# Tuning a nanobody against an algal Fe-S metabolism protein

The target, an Fe-S metabolism associated domain-containing protein from Chlorophyta: MARYKQLLFYAAKLPAMPAEQHQAENKVEGCVSQVWVVPELRDDGKIYWTADSDSQLTKGLAALLVLGLSGCSPAEILSLQPGFIEMLGLKQSLTPSRNNGFLNMFLKMQKLTLGLASSASGSN

The starting binder, a nanobody: QVQLVETGGGLVQAGGSLRLSCATSGFTSSDSYMGWYRQAPGKERELVASILDERSIVYADSVKGRFTISRDNAKNTISLEMNSLKPDDTAVYYCNIVSFKPGGENNWGQGTQVTVSS

Computed backbone of the complex, before any changes:
Amino acid sequence: MARYKQLLFYAAKLPAMPAEQHQAENKVEGCVSQVWVVPELRDDGKIYWTADSDSQLTKGLAALLVLGLSGCSPAEILSLQPGFIEMLGLKQSLTPSRNNGFLNMFLKMQKLTLGLASSASGSN
Amino acid sequence: QVQLVETGGGLVQAGGSLRLSCATSGFTSSDSYMGWYRQAPGKERELVASILDERSIVYADSVKGRFTISRDNAKNTISLEMNSLKPDDTAVYYCNIVSFKPGGENNWGQGTQVTVSS
Repeated sequence: MARYKQLLFYAAKLPAMPAEQHQAENKVEGCVSQVWVVPELRDDGKIYWTADSDSQLTKGLAALLVLGLSGCSPAEILSLQPGFIEMLGLKQSLTPSRNNGFLNMFLKMQKLTLGLASSASGSN
Repeated sequence: QVQLVETGGGLVQAGGSLRLSCATSGFTSSDSYMGWYRQAPGKERELVASILDERSIVYADSVKGRFTISRDNAKNTISLEMNSLKPDDTAVYYCNIVSFKPGGENNWGQGTQVTVSS
């Protein structure tokens, strides 16, 4: 119960995502709710994230990833293994479908990171 | 059953070169990334390089310009060319595959020791 209220608190801190950013390439697959994650690689070499969802609980989970991964370099994001999701201690607080969705959000962010790092460098 | 086998580790003098190779079996995926990680005694495992394809590569800052990762999907192998080796590169090197598919299969090799003497 307390963990659920914390997630709603974090969801409320995410600014609304403009509807034009609800693009297919940013939509996370394998989630029961609709969720989008959008990266921005800035001049400091770090990625800043935004996220949105039609579910407040899912938006709260996305907010944890947005807050945790924004300001990280591509190498830092890829240093985190998918198993760290289980280490966050949320597994017992969420349904199996919510846990799978959380993992899928993280994996989507790693995939976008690899694509974005290549595009931003303009090399090889 | 997915298996990853690293080869090519060993002892080398500072400034020298090594080439690591990782053979994969039981795992094929166009929707995965592969990488090399390393762990020195008493330290946390750290990223060395990750590769999705020849255009999508990330290196740790400590190895940029010295190491080159490559992926050969036809042979199911990844390689790490290590040049200008330093004593700080001494570690066990692990190859890794992560699937982007739901469930996110995450597979590791057993590791190969690289020792760089001064």

The site is mostly helical, spanning target residues P74 to G83 and L103 to S118. The nanobody meets it with its three CDR loops and with framework residues Y37, L47 and W108. Numbering is sequential along each chain, not an antibody scheme, and mutations are always in the binder.

All structures and effects here come from computation, not experiment. The starting binder serves as the initial running best.

## The loops facing target L78, Q110 and K111

Q: Do D31G, Y33T and G104D improve or worsen predicted binding?

A: They worsen it greatly, and the variant cannot be placed reliably on the target. In CDR1, D31 forms a salt bridge with target K111, while Y33 lies against target L78, Q110 and L114 and hydrogen-bonds to Q110. Glycine has no charge and threonine has little reach, so either loss could matter, as could adding a charge at 104 in CDR3.

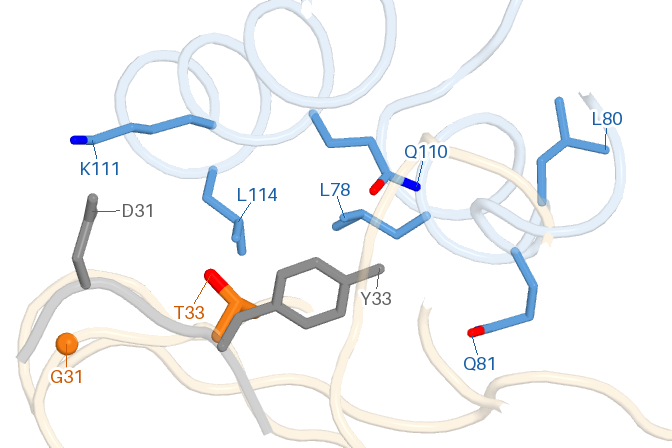
Y33T and D31G overlaid on the earlier pose near target L78, Q110, K111 and L114, with old side chains gray, new ones orange and target residues blue. These views use one predicted model apiece and draw its polar contacts as dashes; the description keeps to bonds found in a majority of the models.

Q: If the binder carried Y33T, F100T and P102S, would its modelled binding get stronger?

A: No, it would weaken sharply, with no dependable pose. In CDR3, F100 rests on target L107, Q110 and K111, whereas P102 only grazes target N104. Trading two aromatic rings for threonines probably removes too much packing surface.

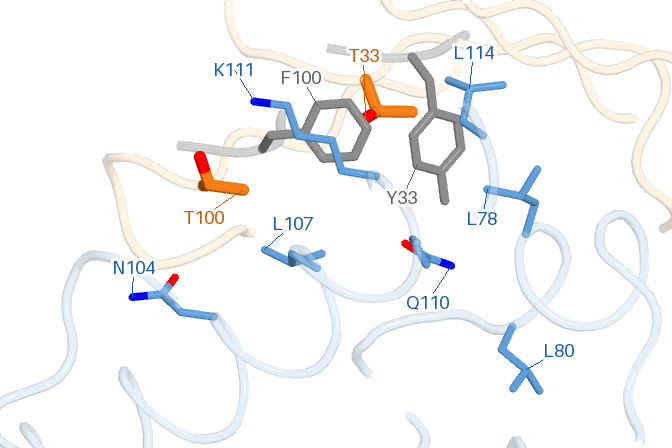
F100T and Y33T near target L78, L107, Q110, K111 and L114.

Q: Is S50N with P102L and G104L a predicted upgrade over the running best?

A: No, it's a steep downgrade, and the pose becomes uncertain. All three original residues make only faint contact: CDR2's S50 with target L78 and L114, P102 with target N104, and G104 with target L103 and L107. Lost contacts therefore explain little. Larger side chains may crowd the interface or reshape CDR3.

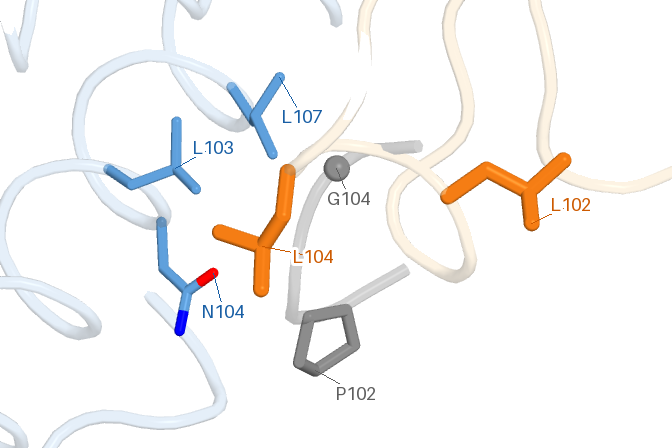
P102L and G104L overlaid on the earlier pose beside target L103, N104 and L107.

Q: Is predicted binding enhanced by Y33R, S56R and N106E?

A: Yes, greatly, and this variant becomes the running best. R33 keeps tyrosine's packing on target L78 and L114 and its hydrogen bond to Q110; arginine suits this mixed surface, with a hydrocarbon stem and a polar tip. In CDR2, S56 touches target L114, while the longer R56 reaches G115 and S118. In CDR3, E106 stays against target P82 but swaps a hydrogen bond to Q81 for one to the G83 backbone. The gain belongs to the three as a group.

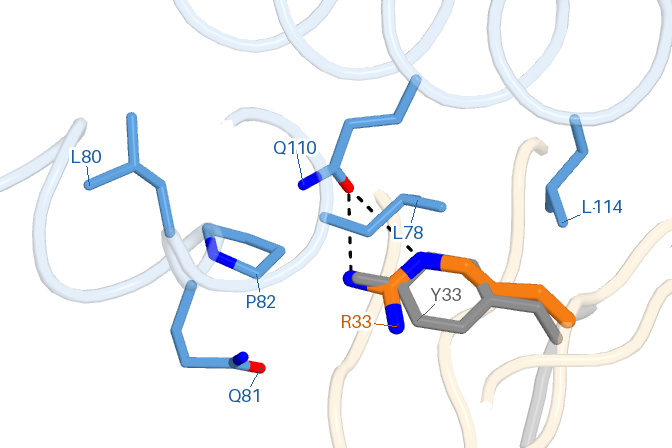
Y33R among target L78, Q81, Q110 and L114.

## CDR2 and CDR3 along the target helices

Q: Do I51N, V98T and G103M improve or worsen computed binding?

A: Neither; they look neutral and are not kept. Position 51 still skims target L114, and position 98 still meets target P82. M103 replaces glycine's backbone hydrogen bond to target N104 with packing on target N100, L103, N104 and L107. Meanwhile, the binder's F100 loses target Q110, and its P102 loses target E29 and G30. Gains and losses seem to cancel.

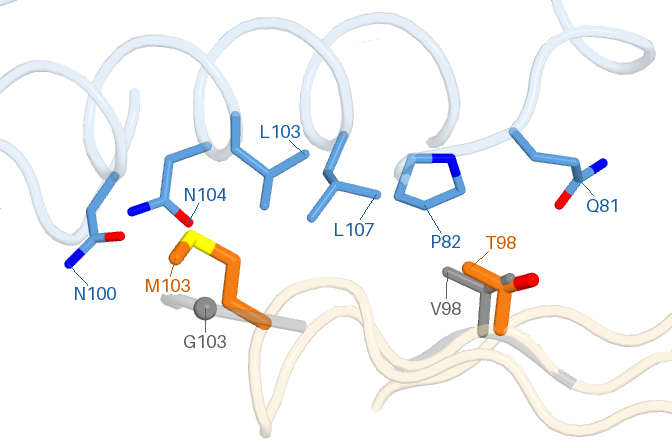
G103M and V98T near target P82, N100, L103, N104 and L107.

Q: With R33Y, S50R and R55L, would binding be expected to get stronger?

A: No, it would weaken badly, and no convincing complex emerges. Tyrosine fits position 33 in the starting binder, so the reversion alone is an unlikely explanation. R55 bonds to target S118 through its own backbone, which leucine could also do. That casts suspicion on the bulky arginine at 50, beside target L78 and L114.

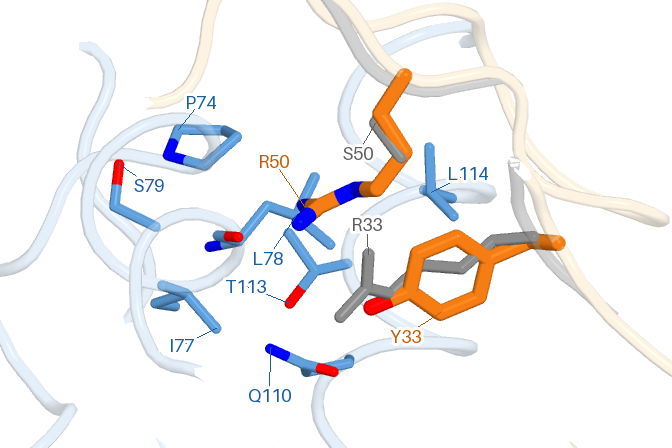
R33Y and S50R overlaid on the earlier pose near target L78, Q110 and L114.

Q: Are S50A, I57M and G104R a predicted upgrade?

A: No, they're a downgrade. A50 and CDR2's M57 remain in light contact, with M57 also brushing target A117. R104 finds no lasting partner in place of glycine's slight touch on target L103 and L107. Elsewhere, G103 loses its hydrogen bond to target N104, F100 its packing on target Q110, and Y37 its packing on target Q81. Replacing the flexible glycine may shift CDR3.

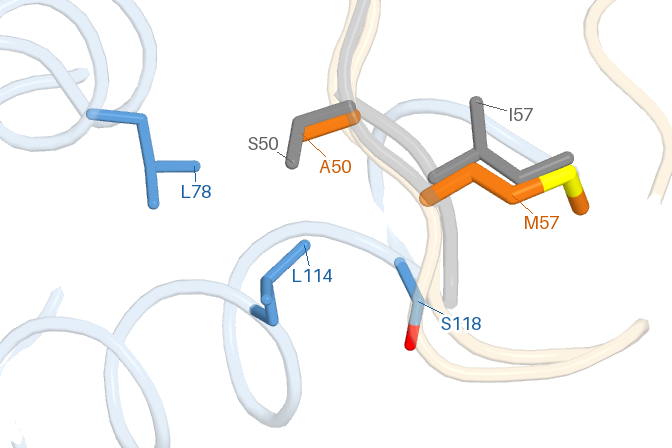
I57M and S50A beside target L78, L114 and S118.

Q: Is modelled binding enhanced by R56V, V58I and K101Y?

A: No, it is heavily diminished, leaving no trustworthy pose. Valine is probably too short to copy R56's contacts with target G115 and S118. V58 nestles among target P74, A75, L78 and L114, where an extra carbon may not fit. K101 merely brushes target L107, though a ring there could disturb CDR3.

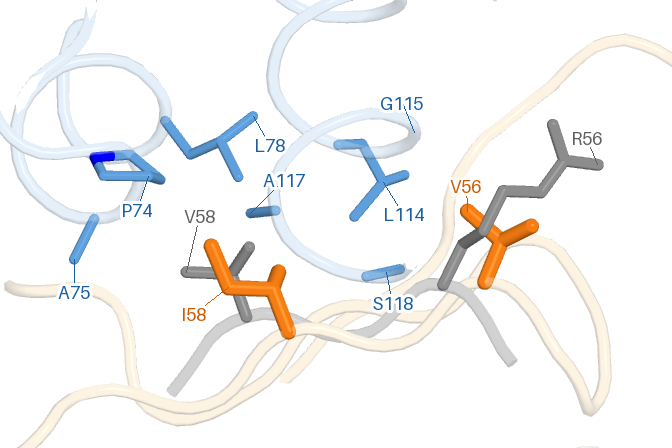
V58I and R56V near target P74, A75, L78, L114, G115 and S118.

## Around target P82, K111 and L114

Q: Do D31E and V98I improve or worsen predicted binding?

A: They worsen it. E31 retains the salt bridge to target K111, and I98, like valine, sits against target P82. R33 even gains a hydrogen bond to the target's L78 backbone, and F100 reaches target L114. The contacts do not explain the decline.

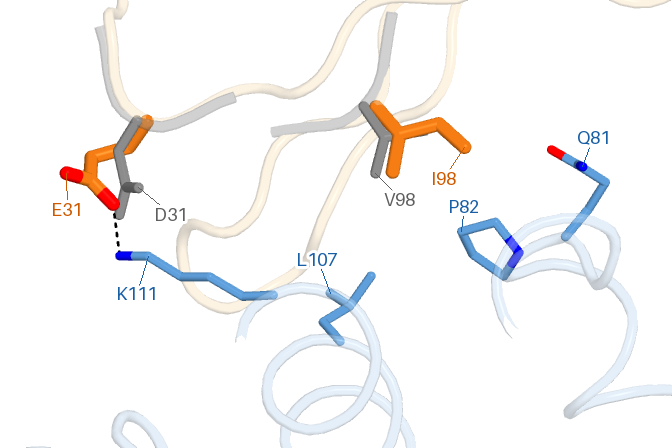
V98I and D31E near target P82 and K111.

Q: If the binder carried T28I, K101S and E106N, would its computed binding get stronger?

A: No, it would stay about the same, so the running best stands. CDR1's position 28 has no stable target contact either way, and S101 gives up a faint one with target L107. N106 loses the bond to target G83 and only grazes Q81 and P82. F100 gains target L114, while R33, Y37 and V98 lose packing on target L78, Q81 and P82, respectively. Surprisingly, these losses carry no evident cost.

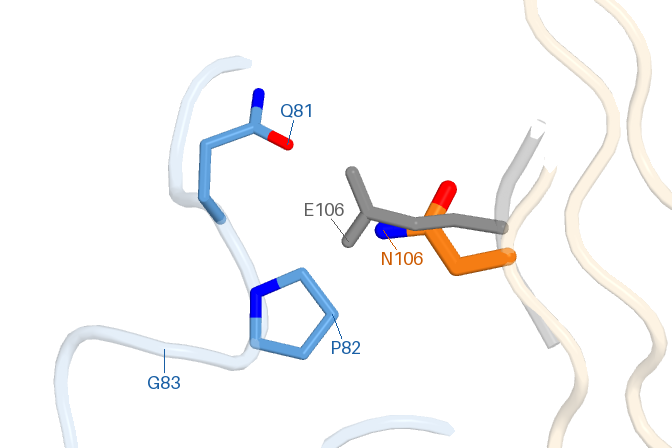
E106N beside target Q81, P82 and G83.

Q: Is S50L with L52Y and R56Y a predicted upgrade over the running best?

A: No, it's a major downgrade, with no reliable placement. S50 and L52 lightly touch target L114, and R56 lies along target G115 and S118. Three bulky replacements may overfill CDR2's side of the interface; enlarging position 50 is again a suspect.

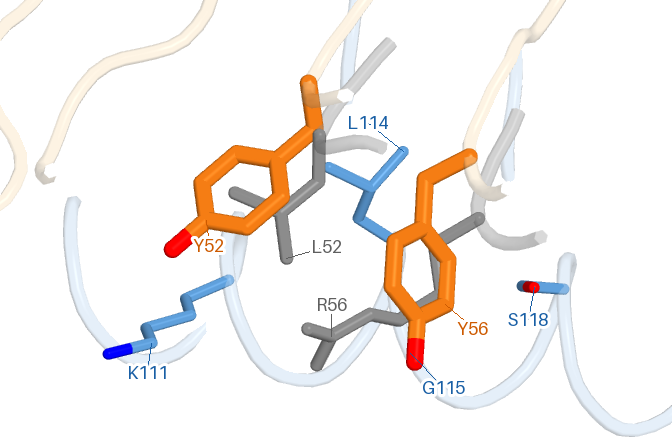
R56Y and L52Y near target K111, L114, G115 and S118.

Q: Is predicted binding enhanced by L52Y, K101S and P102K?

A: No, it is essentially unaltered, and the mutations are dropped. Y52 moves from leucine's slight contact with target L114 to packing on target K111, and R33 gains a hydrogen bond to target Q81. Positions 101 and 102 disengage, giving up target L107, E29 and G30. Y37's packing on target Q81 and G103's bond to target N104 also go. Since L52Y is tolerated here, the previous round's drop more likely involves S50L or R56Y.

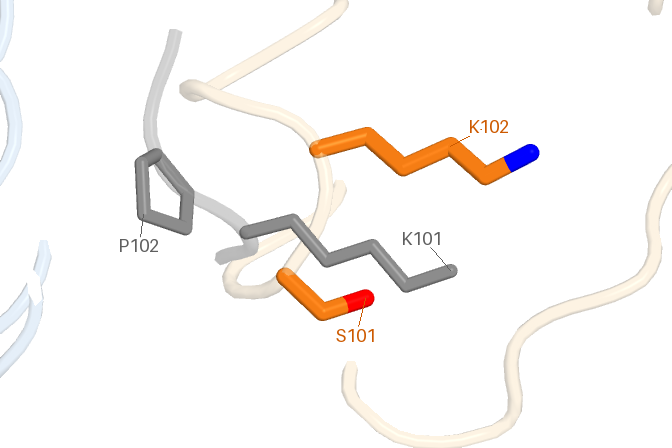
P102K and K101S, with the old binder overlaid on the new pose and no target residue near enough to draw.

Q: Do T28I and E106N improve or worsen modelled binding?

A: Neither; they look neutral and are not adopted. Position 28 again has no lasting contact. N106 keeps target P82 but loses the bond to G83, while F100 gains target L114 and Y37 loses packing on target Q81. This nearly isolates position 106, suggesting that the earlier large gain owes more to R33, R56 or both.

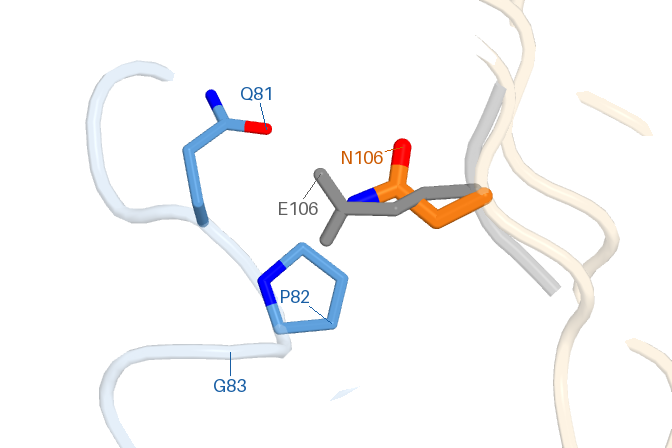
E106N next to target Q81, P82 and G83.

## Contacts from target L107 to S118

Q: With D31A and R33K, would binding be expected to get stronger?

A: No, it would weaken severely, and the pose is unresolved. Alanine cannot form D31's salt bridge to target K111. Lysine keeps R33's charge but lacks its broad, flat tip, so it may not bond to target Q110 while covering L78 and L114. Either mutation could be responsible.

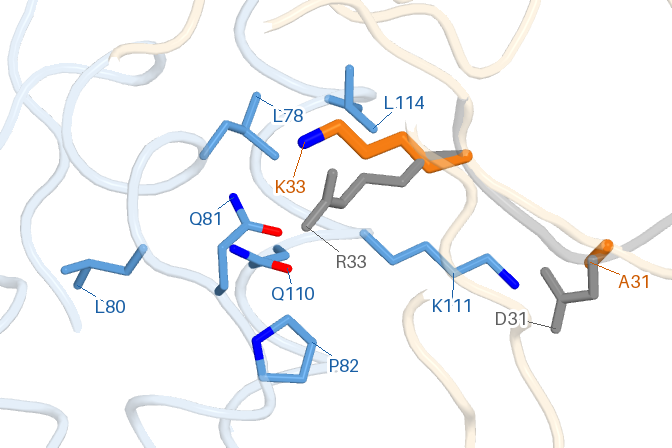
R33K and D31A overlaid on the earlier pose near target L78, Q110, K111 and L114.

Q: Are R33T, L52Y and F100Y a predicted upgrade?

A: No, they're a large downgrade, without a credible pose. Threonine at 33 again seems too short to span target L78, Q110 and L114. Y100 adds a hydroxyl to the ring that rests on target L107 and K111, and burying it could be costly. L52Y, tolerated earlier, is less suspect.

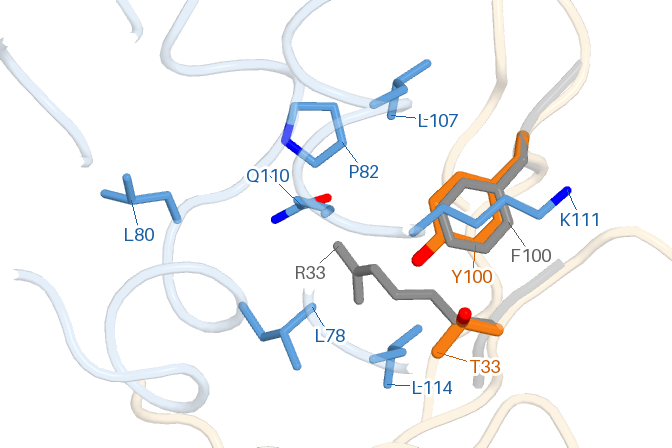
F100Y and R33T near target L78, L107, Q110, K111 and L114.

Q: Is computed binding enhanced by R55D and K101S?

A: Yes, enhanced, and both are carried into the running best. D55 preserves the backbone hydrogen bond to target S118. S101, like lysine, skims target L107, and now N104 too. K101S appears in two neutral variants, which points tentatively to R55D. The contacts hardly change, but less positive charge near R56 and target K111 might ease repulsion.

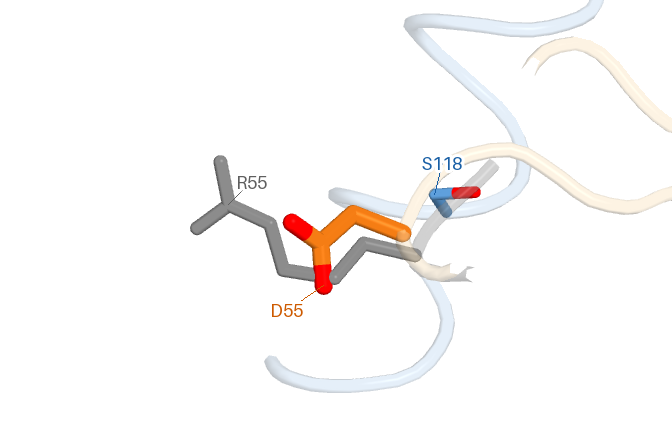
R55D beside target S118.

Q: Do F100H and G104L improve or worsen predicted binding?

A: They worsen it greatly, and no pose can be trusted. Histidine is smaller and more polar than F100, probably a poorer match for target L107 and the hydrocarbon stems of Q110 and K111. Leucine replaces a glycine that just brushes target L107 and may be needed for the loop's shape.

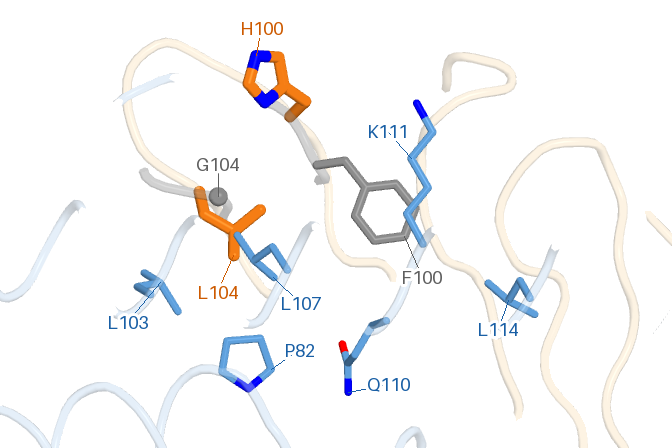
F100H and G104L overlaid on the earlier pose near target L103, L107, Q110 and K111.

## The whole interface

The overall best carries Y33R, R55D, S56R, K101S and N106E. It is predicted to bind far better than the start, with moderate confidence in its modelled interface.

Its sequence: QVQLVETGGGLVQAGGSLRLSCATSGFTSSDSRMGWYRQAPGKERELVASILDEDRIVYADSVKGRFTISRDNAKNTISLEMNSLKPDDTAVYYCNIVSFSPGGEENWGQGTQVTVSS

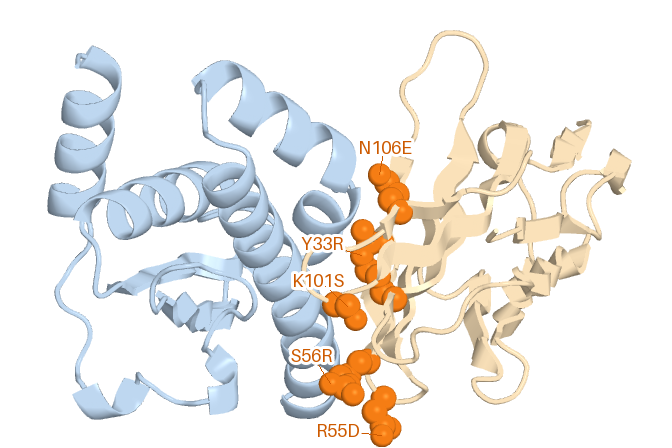
The final complex, with the target pale blue, the binder pale orange and side chains that differ from the start as orange spheres.

The predictions favor covering the target's hydrophobic patches while pairing with the polar groups beside them. That means aspartate at binder position 31 for target K111, arginine at 33 across target L78, Q110 and L114, and phenylalanine at 100 on target L107, Q110 and K111. In CDR2, they favor a long R56 along target L114 to S118, a compact V58 by target P74, A75 and L78, and probably an acidic residue at 55.

Framework Y37 and W108 meet target Q81, and L47 covers target A75 and S79, though these binder positions remain untested. Positions 28 and 106 appear forgiving.

Because mutations come in groups, the cautions are inferences. The predictions argue against removing the charge at 31, putting threonine or lysine at 33, or making 100 more polar. They also favor leaving S50 and G104 small: both make little contact, yet every variant that replaces either fares worse.